The target was a thioredoxin-like fold domain-containing protein from bacteria, a relative of the many thioredoxin-like proteins that carry out thiol chemistry. Its sequence, which may be one domain of a longer protein, was:

Target: MKEIKVLGAKNCSTCSNLTSDIESKIKELGTEAKVEKVTEIIEIMKFGVMQTPAIVVNGKVVIKGRMPTSEEILNILQN

The binder was a small helical protein of 94 residues, which began as:

Starting design: SPSPAEVIIRNLRRLERDIESPRVKRMMSRAIRRFARSAEEAGGEVTVSIVEDLIDDMEDIVEQAERESPDSEMTRRLRQLLQILRNLLEELKN

In silico complex, binder last:
């Protein structure tokens, strides 16, 4: 089970949209993964992240300070 | 486990190391020291007033970075940090 976290403040609609997009792609591809949004600022900073949105895959930060491309999302889900 | 203040300080120090502008770097160093002292005086607690003071310092830092290099990656990172701190302030007020 791949664990994906989207790091972003509660009021970040872009971060919420990203989370929903990833959820939809998981269902479409049938990938064994789950995604959740992390909104608490101190928890976000524990990952060493001060640039949002950010994506964490199985505890490792793979993207920070920008939106991923569609290709990057597919690579995260399929690899 | 690190306190909230320690988490913030570690992240600010990490960003500080990447700052190339001597003036912006000195401003950041001073802000970090003021934040650390205030948090220590509050028993390690990160209060609304402590975060407000850090935000004030960060506004001056962002302004200086914008004057020097408005389109640089570092200036963008400093703007993002300021927004993160503003979001932290909202959390503390709620």
């Amino acid at each position: 089970m791949k664990e994906i976290k989207v790091l972003g403040a509660k009021n970040c609609s872009t971060c919420s949209n990203l989370t929903s997009d990833i959820e939809s792609k998981i269902k479409e591809l049938g990938t064994e993964a789950k995604v959740e949004k992390v909104t608490e600022i101190i928890e976000i900073m524990k990952f060493g992240v001060m640039q949002t949105p950010a994506i964490v895959v199985n505890g490792k930060v793979v993207i920070k300070g920008r939106m991923p491309t569609s290709e990057e999302i597919l690579n995260i889900l399929q690899n | 486990s690190p306190s909230p203040a320690e988490v913030i300080i570690r992240n600010l120090r990490r960003l500080e190391r990447d700052i190339e502008s001597p003036r912006v770097k000195r401003m950041m160093s001073r802000a970090i020291r003021r934040f650390a002292r205030s948090a220590e005086e509050a028993g390690g607690e990160v209060t609304v007033s402590i975060v407000e003071d850090l935000i004030d310092d960060m506004e001056d830092i962002v302004e200086q970075a914008e004057r020097e290099s408005p389109d640089s990656e570092m200036t963008r990172r400093l703007r993002q940090l300021l927004q993160i701190l503003r979001n932290l302030l909202e959390e503390l007020k709620n």

Every structure and every binding outcome described here was computed, not measured at the bench.

In the starting model, the binder laid two of its helices, helix 1 and helix 4, against the target. They met a target helix carrying Ile41, Ile42, Met45 and Lys46, together with nearby loops that included Ala9, Glu40, Gly48, Met50 and Gln51. Much of this surface is greasy, and the binder answered it in kind. From helix 1, Pro4, Val7 and Ile8 packed against the target's Ile42, with Val7 and Ile8 also reaching Met45, while Leu15 sat on Met50. From helix 4, Leu81 and Ile84 covered Met50, and Leu88 covered Ile41 and Ile42.

Polar side chains framed this core. The binder's Asn11 hydrogen-bonded to the backbone of the target's Met45, Arg14 to the backbone of Gly48, and Gln80 to Gln51. One feature looked uncomfortable: the binder's Glu91 hydrogen-bonded to the backbone of Ile41 but lay close to the target's Glu40, which carries the same negative charge. This design was the first incumbent.

## Trial 1: positions 76 and 88

It was through arginine 76 to tyrosine and leucine 88 to methionine, both on helix 4, that the binder was modified, and its predicted affinity for the target fell sharply. Arg76 had only grazed the target's Gln51 and Gly65, whereas Tyr76 formed a hydrogen bond to the backbone of Gly65. Leu88 had packed on Ile41 and Ile42; Met88 kept Ile41 but exchanged Ile42 for Met45. Elsewhere, the binder's Gln80 lost its hydrogen bond to Gln51. The new bond evidently did not make up for the other changes, though the pair cannot be separated. The starting design remained the incumbent.

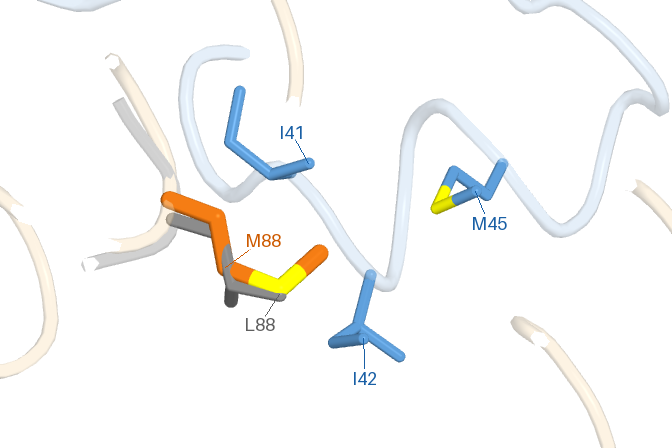
Close-up of leucine 88 to methionine, with the old side chain in gray, the new one in orange and target residues Ile41, Ile42 and Met45 in blue. These views use one predicted model apiece and draw its polar contacts as dashes; the text goes by what most predictions agree on, which may be fewer bonds.

## Trial 2: positions 76 and 84

The arginine 76 to lysine and isoleucine 84 to valine substitutions reduced predicted affinity for the target. Lys76 made no lasting contact with the target, where Arg76 had made only a slight one. Ile84 had packed firmly on Met50; Val84 merely brushed Ile41, Met45 and Met50. Valine is the smaller side chain, so poorer filling of this greasy surface is a likely contributor, although the change at 76 came with it. The incumbent was unchanged.

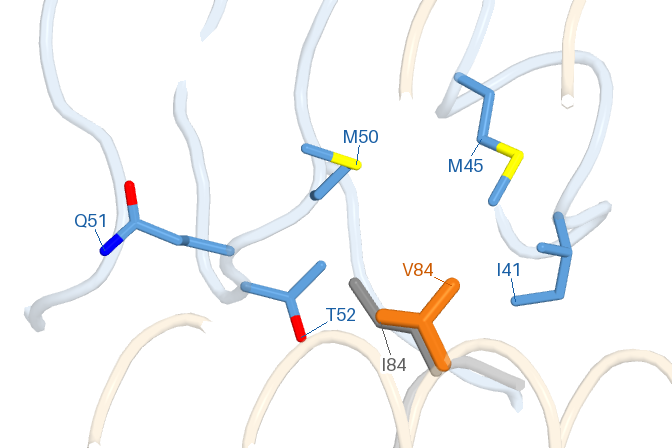
Close-up of isoleucine 84 to valine, with target residues Ile41, Met45, Met50, Gln51 and Thr52.

## Trial 3: position 84

Binding to the target was what was examined for the isoleucine 84 to leucine variant, and the predicted result was a gain over the incumbent. Ile84 had packed on the target's Met50 alone. Leu84 packed on Met50 and also on Ile41 and Met45, tying the loop residue to the neighbouring helix. The two side chains are equal in size and differ only in where they branch, so the gain probably came from shape: leucine seemed to spread better over this hydrophobic patch. With nothing else altered, the credit belongs to this substitution. Leu84 was carried forward in a new incumbent.

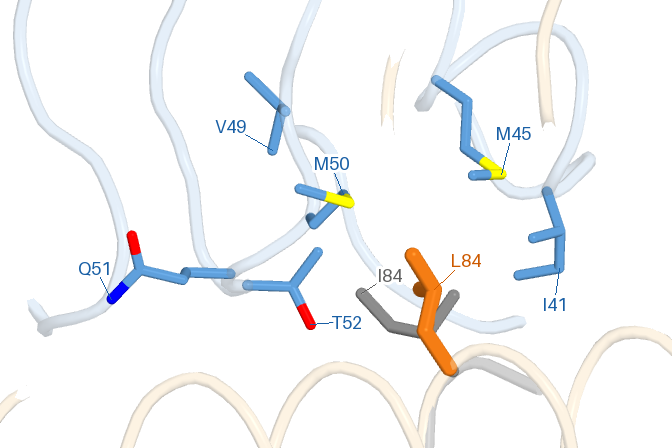
Close-up of isoleucine 84 to leucine, with target residues Ile41, Met45, Val49, Met50, Gln51 and Thr52.

## Trial 4: position 91

Per the model, glutamic acid 91 to glutamine probably did not alter affinity for the target. Glu91, near the end of helix 4, had packed on Glu40 and Ile41 and hydrogen-bonded to the backbone of Ile41. Gln91 kept that bond, added one to the backbone of Thr39, and still packed on Ile41, but no longer on Glu40. Glutamine is neutral, so it removed a like-charge pairing with Glu40. That seems sensible chemistry, yet any benefit was too small to show in the prediction. Glu91 stayed in the incumbent.

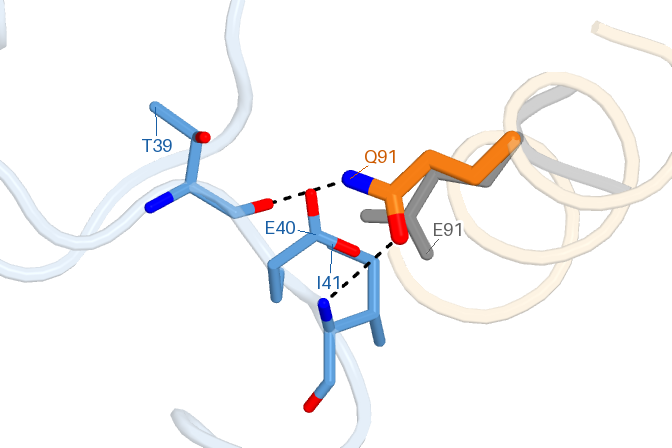
Close-up of glutamic acid 91 to glutamine, with target residues Thr39, Glu40 and Ile41.

## Trial 5: position 7

It was through valine 7 to alanine that the binder was modified, and its predicted affinity for the target fell. Val7, on helix 1, had packed on Ile42, Met45 and Lys46. Ala7 lost Ile42 altogether and touched the other two only lightly. Nearby, the binder's Asn11 shifted its packing from Met45 to Gly48. Alanine is smaller, and the likely cost was hydrophobic contact that nothing else replaced. The incumbent kept Val7.

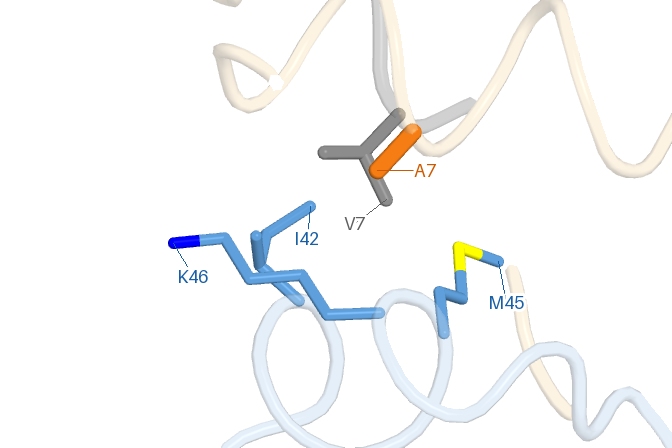
Close-up of valine 7 to alanine, with target residues Ile42, Met45 and Lys46.

## Trial 6: positions 76 and 80

The arginine 76 to phenylalanine and glutamine 80 to leucine substitutions greatly reduced predicted affinity for the target. Phe76 still only skimmed Gln51 and no longer approached Gly65. Gln80 had both packed on the target's Gln51 and hydrogen-bonded to it; Leu80 kept the packing but could not keep the bond. Two polar side chains had been replaced by greasy ones beside a polar target residue, a plausible reason for the drop, though the shares of the two changes are unknown. The incumbent stood.

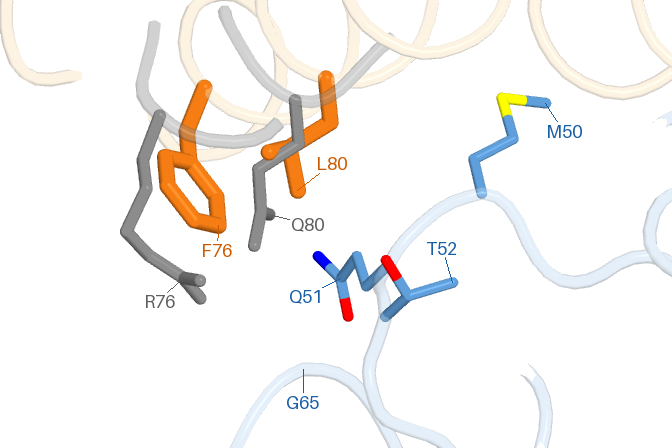
Close-up of arginine 76 to phenylalanine and glutamine 80 to leucine, with target residues Met50, Gln51, Thr52 and Gly65.

## Trial 7: position 63

Binding to the target was what was examined for the glutamic acid 63 to arginine variant, and the predicted result was parity with the incumbent. Residue 63 lies on helix 3, and neither Glu63 nor Arg63 made a lasting contact with the target. Even a full reversal of charge therefore mattered little, probably because it happened away from the interface. Glu63 was retained.

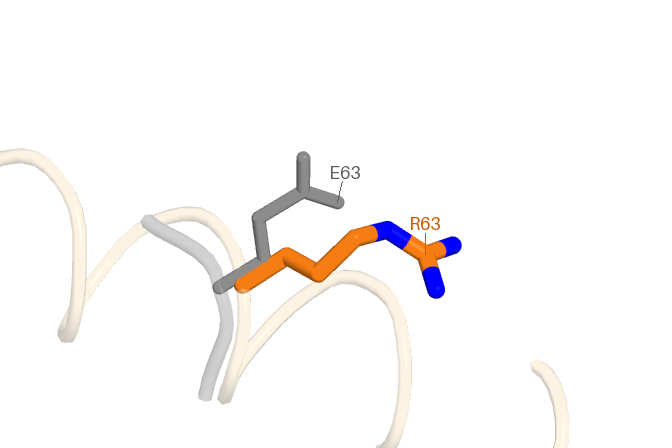
Close-up of glutamic acid 63 to arginine, with no target residue close enough to be drawn.

## Trial 8: positions 84 and 87

Per the model, leucine 84 to methionine together with asparagine 87 to histidine probably did not alter affinity for the target. Leu84 had packed on Ile41, Met45 and Met50; Met84 gave up Ile41 and took Ile44 instead. His87 packed on Ala9 and Ile41, just as Asn87 had. The binder's Ile8 lost its packing on Met45. Methionine is also hydrophobic, which may be why the patch stayed covered, but an even result for a pair could hide opposing effects. The incumbent kept Leu84 and Asn87.

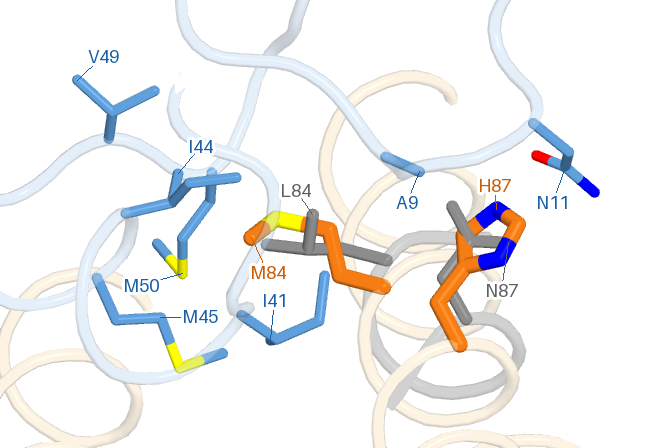
Close-up of leucine 84 to methionine and asparagine 87 to histidine, with target residues Ala9, Asn11, Ile41, Ile44, Met45, Val49 and Met50.

## Trial 9: position 88

It was through leucine 88 to valine that the binder was modified, and its predicted affinity for the target fell sharply. Leu88 had packed on Ile41 and Ile42. For the valine variant, the model could not settle on a trustworthy placement, so there are no new contacts to compare. Valine is only slightly smaller, and the inference is that this position depends closely on leucine's reach. Because the substitution was made alone, the loss can be assigned to it. Leu88 stayed.

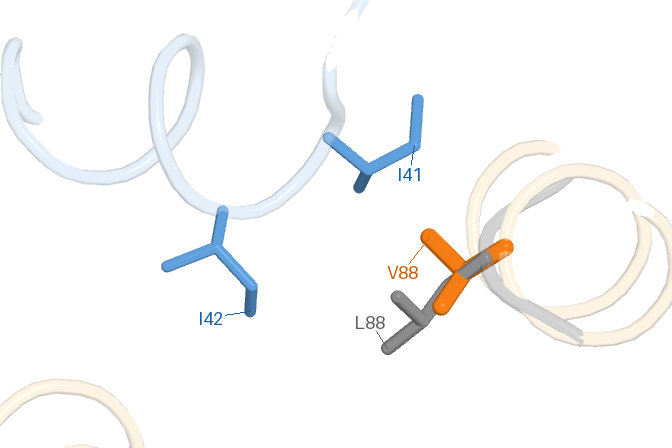
Close-up of leucine 88 to valine, the variant laid onto the earlier design's pose, with target residues Ile41 and Ile42.

## Trial 10: positions 11 and 84

The asparagine 11 to aspartic acid and leucine 84 to methionine substitutions greatly reduced predicted affinity for the target. The binder's Asn11 had hydrogen-bonded to the backbone of Met45 and packed on Met45 and Met50. Asp11 gave up all of this for a hydrogen bond to Gln51. Met84 packed on Ile41 and Met50 but not Met45, and the binder's Val7 lost Ile42. Methionine 84 had been tolerated in Trial 8, so suspicion falls on the negatively charged Asp11, which suits a greasy neighbourhood poorly. The incumbent was unchanged.

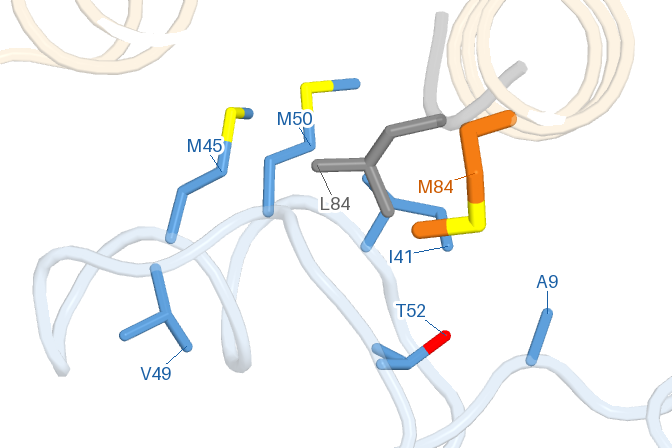
Close-up of leucine 84 to methionine, with target residues Ala9, Ile41, Met45, Val49, Met50 and Thr52.

## Trial 11: positions 11 and 76

Binding to the target was what was examined for the variant with asparagine 11 to lysine and arginine 76 to methionine, and the predicted result was a large loss relative to the incumbent. Lys11 still packed on Met50 but lost both the hydrogen bond to the backbone of Met45 and the packing on that residue. Met76 made no lasting contact. The missing bond at 11 is a reasonable suspect, with the change at 76 an unresolved partner. Both original residues were kept.

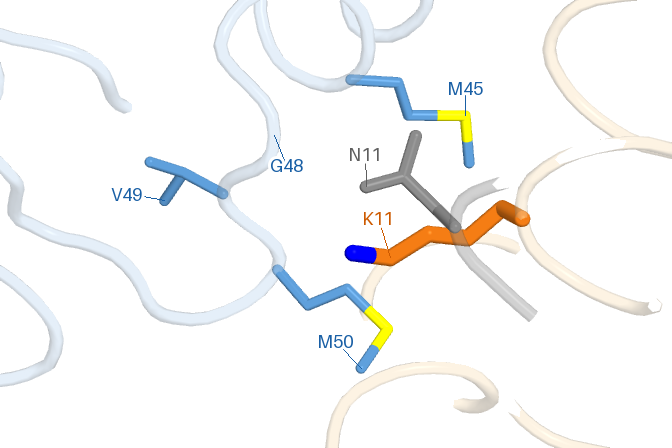
Close-up of asparagine 11 to lysine, with target residues Met45, Gly48, Val49 and Met50.

## Trial 12: positions 7 and 91

Per the model, valine 7 to tryptophan with glutamic acid 91 to aspartic acid probably lowered affinity for the target, and by a large margin. Trp7 packed on Ile42 and Lys46 but not on Met45, which Val7 had covered. Asp91 only grazed Lys10, Thr39 and Ile41, losing the hydrogen bond to the backbone of Ile41. The binder's Leu88 also came away from Ile42. Tryptophan may be too bulky here and aspartic acid too short, but the trial does not divide the blame. The incumbent stood.

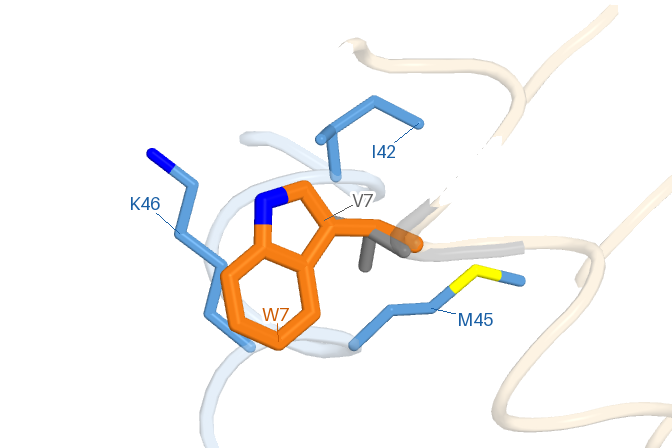
Close-up of valine 7 to tryptophan, with target residues Ile42, Met45 and Lys46.

## Trial 13: positions 14 and 88

It was through arginine 14 to phenylalanine and leucine 88 to alanine that the binder was modified, and its predicted affinity for the target fell sharply. In the incumbent, Arg14 only brushed Gly48, while Leu88 packed on Ile41 and Ile42. The variant had no reliable modelled placement, so its contacts cannot be read. Cutting leucine 88 down to alanine removes much of a hydrophobic side chain, which fits the earlier loss with valine there, but phenylalanine 14 may also have contributed. Neither change was kept.

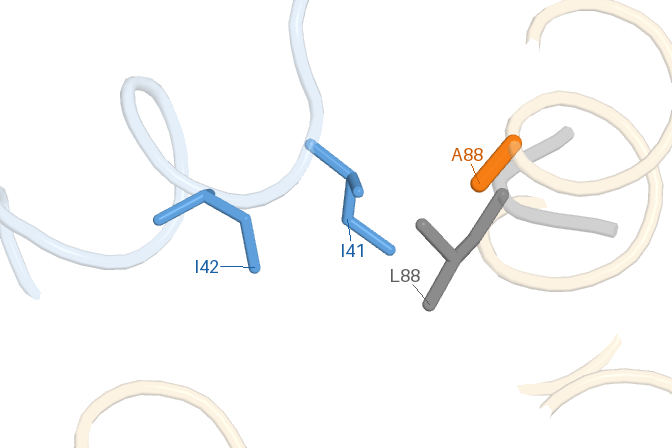
Close-up of leucine 88 to alanine, with target residues Ile41 and Ile42.

## Trial 14: positions 51 and 91

The valine 51 to alanine and glutamic acid 91 to glutamine substitutions enhanced predicted affinity for the target. Gln91 behaved as it had in Trial 4, with hydrogen bonds to the backbones of Thr39 and Ile41 and packing on Ile41. Residue 51, on helix 3, touched the target neither before nor after. Since glutamine 91 alone had made no clear difference, the gain seems to have needed alanine 51, alone or in combination. The contacts do not explain how. Ala51 and Gln91 both entered the new incumbent.

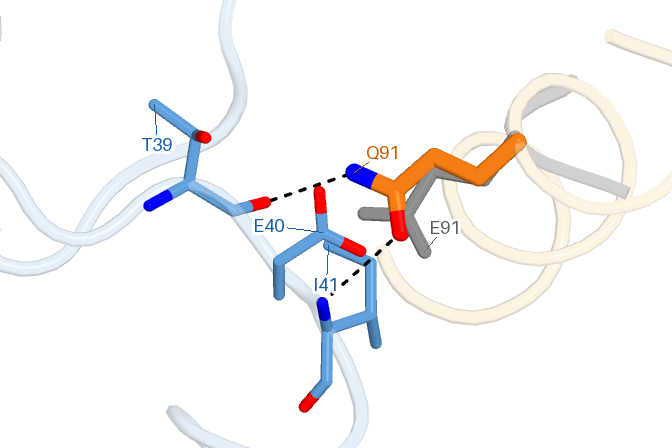
Close-up of glutamic acid 91 to glutamine, with target residues Thr39, Glu40 and Ile41.

## Trial 15: positions 8 and 88

Binding to the target was what was examined for the variant with isoleucine 8 to alanine and leucine 88 to tyrosine, and the predicted result was a large loss relative to the incumbent. Ile8 had packed on Ile42 and Met45, and Leu88 on Ile41 and Ile42. Again no dependable placement emerged, leaving the new contacts unknown. A smaller residue at 8 and a larger, more polar one at 88 both disturb the greasy core, so either or both could be responsible. The incumbent kept Ile8 and Leu88.

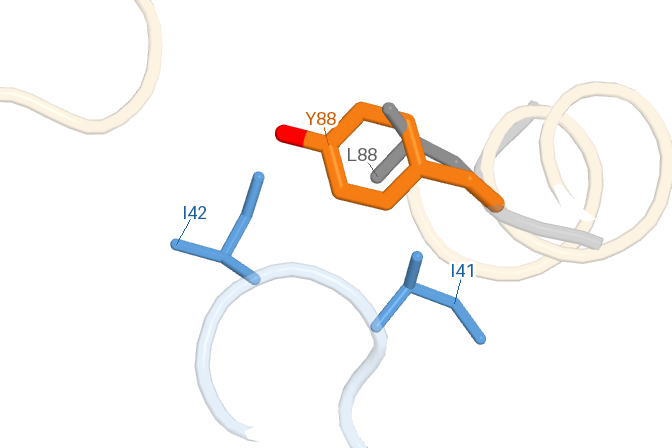
Close-up of leucine 88 to tyrosine, the variant laid onto the earlier design's pose, with target residues Ile41 and Ile42.

## Trial 16: position 77

Per the model, arginine 77 to histidine probably did not alter affinity for the target. Arg77 had packed on Gln51. His77 did the same and added a hydrogen bond to it, but the binder's Gln80 lost its own hydrogen bond to that residue. One polar contact appears to have been traded for another, which would fit the even result. Arg77 remained.

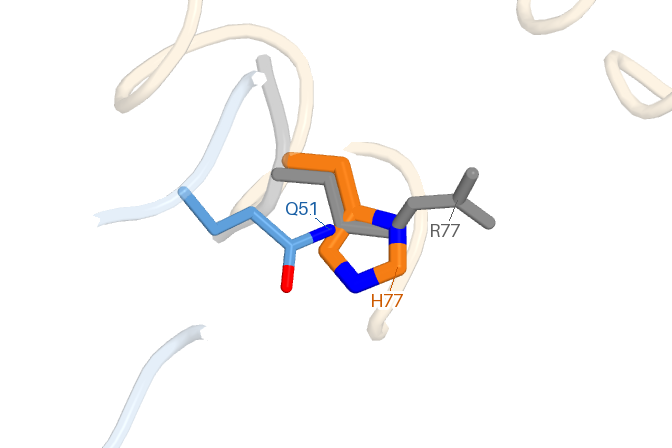
Close-up of arginine 77 to histidine, with target residue Gln51.

## Trial 17: positions 15 and 84

It was through leucine 15 to alanine and leucine 84 to isoleucine that the binder was modified, and its predicted affinity for the target fell. Leu15 had packed on Met50; the smaller Ala15 barely reached it. Ile84 kept Ile41 and Met50 but lost Met45, and Gln80 lost its hydrogen bond to Gln51. Returning to isoleucine at 84 undid the substitution that had helped in Trial 3, so it probably accounts for some of the loss, with thinner cover over Met50 a possible addition. The incumbent was unchanged.

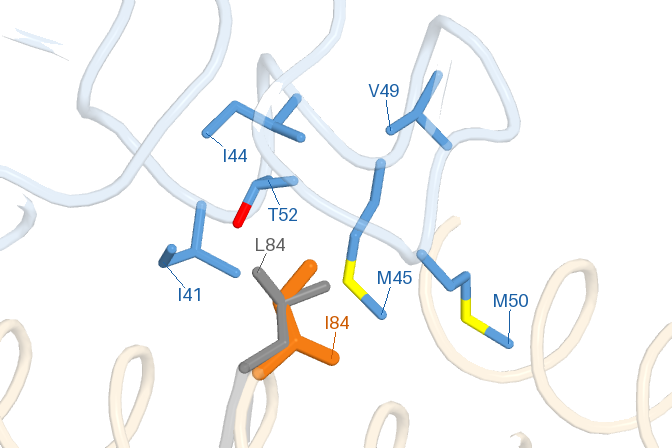
Close-up of leucine 84 to isoleucine, with target residues Ile41, Ile44, Met45, Val49, Met50 and Thr52.

## Trial 18: positions 4 and 80

The proline 4 to methionine and glutamine 80 to lysine substitutions reduced predicted affinity for the target. Met4 packed on Ile42, as Pro4 had. Lys80 still packed on Gln51 but exchanged the hydrogen bond to that residue for one to the backbone of Gly65. The binder's Leu88 lost its packing on Ile42, a loss at a sensitive position that may have mattered. Which substitution caused it is not clear. Pro4 and Gln80 were retained.

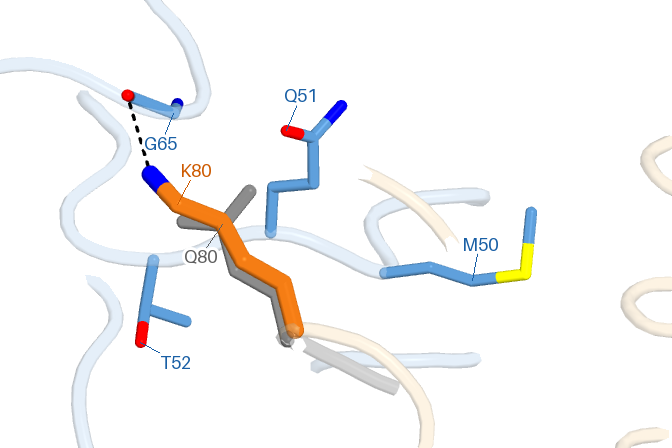
Close-up of glutamine 80 to lysine, with target residues Met50, Gln51, Thr52 and Gly65.

## Trial 19: positions 81 and 87

Binding to the target was what was examined for the variant with leucine 81 to glycine and asparagine 87 to aspartic acid, and the predicted result was a gain over the incumbent. Leu81 had packed on Met50, which Gly81 barely touched. Asp87 packed on Ala9 and Ile41, as Asn87 had. Around them, the binder's Leu12 and Leu85 now packed on Met50, and Gln80 hydrogen-bonded to the backbone of Gly65. The small glycine may have let neighbours close in on Met50, but the two substitutions were never tested apart. Both were carried into the new incumbent.

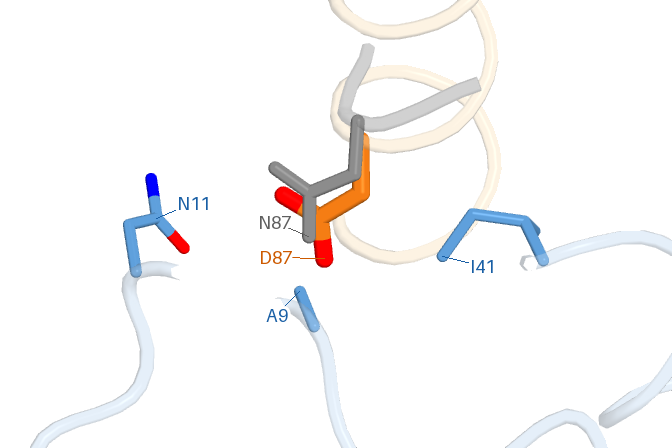
Close-up of asparagine 87 to aspartic acid, with target residues Ala9, Asn11 and Ile41.

## The best design

The variant from Trial 19 was the overall best, with predicted binding far better than that of the starting design. It carried Leu84, Ala51, Gln91, Gly81 and Asp87.

Best design: SPSPAEVIIRNLRRLERDIESPRVKRMMSRAIRRFARSAEEAGGEVTVSIAEDLIDDMEDIVEQAERESPDSEMTRRLRQGLQLLRDLLEQLKN

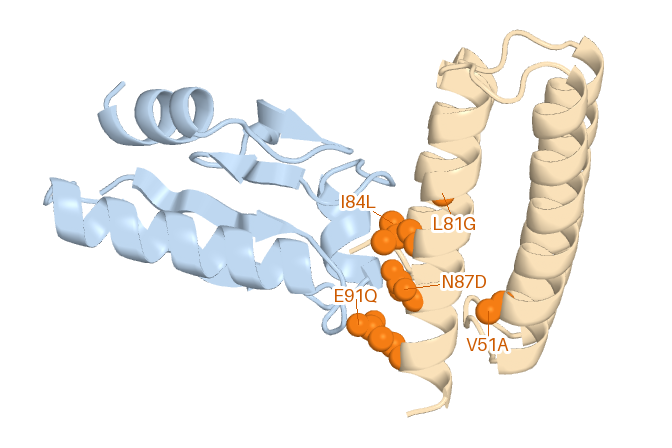
The whole final complex, with the target in pale blue, the binder in pale orange and the side chains that differ from the start as orange spheres.

## What this target wants from a binder

The predictions favored a binder that covers the target's Ile41, Ile42, Met45 and Met50 with closely fitted hydrophobic side chains. Position 88 was the most consistent case: leucine was preferred, and valine alone brought a large predicted loss. Methionine, alanine and tyrosine also appeared only in losing variants, each with a partner. At position 84, leucine beat isoleucine directly; methionine was tolerated in one pair, and valine appeared in a losing one. At position 7, valine was better than the smaller alanine, and the bulky tryptophan fared badly in a pair. Isoleucine 8 and leucine 15 are best left in place, though their alanine variants were tested only in combination.

Around that core, the predictions favored polar side chains able to bond with the target's exposed backbone. Asparagine 11 served Met45 this way, and in the best design Val49 too; aspartic acid and lysine there both belonged to heavily losing pairs. Glutamine 91 served Thr39 and Ile41 without placing a negative charge near Glu40, but was neutral by itself. Glutamine 80 is worth keeping beside Gln51 and Gly65, since leucine and lysine there came only with losses. Arginine 76 also merits caution: every replacement lost, always in company, and in the best design it hydrogen-bonded to the backbone of Gly65.

Other positions were more forgiving. Charge reversal at 63 and histidine at 77 changed little, and position 87 accepted histidine or aspartic acid within pairs that held steady or gained. Glycine 81 and alanine 51 belonged to improved designs, a reminder that less side chain can sometimes help, even where the contacts do not fully say why. What to avoid, on these predictions, is trimming or overfilling the greasy core, or giving up its backbone hydrogen bonds without an equal replacement.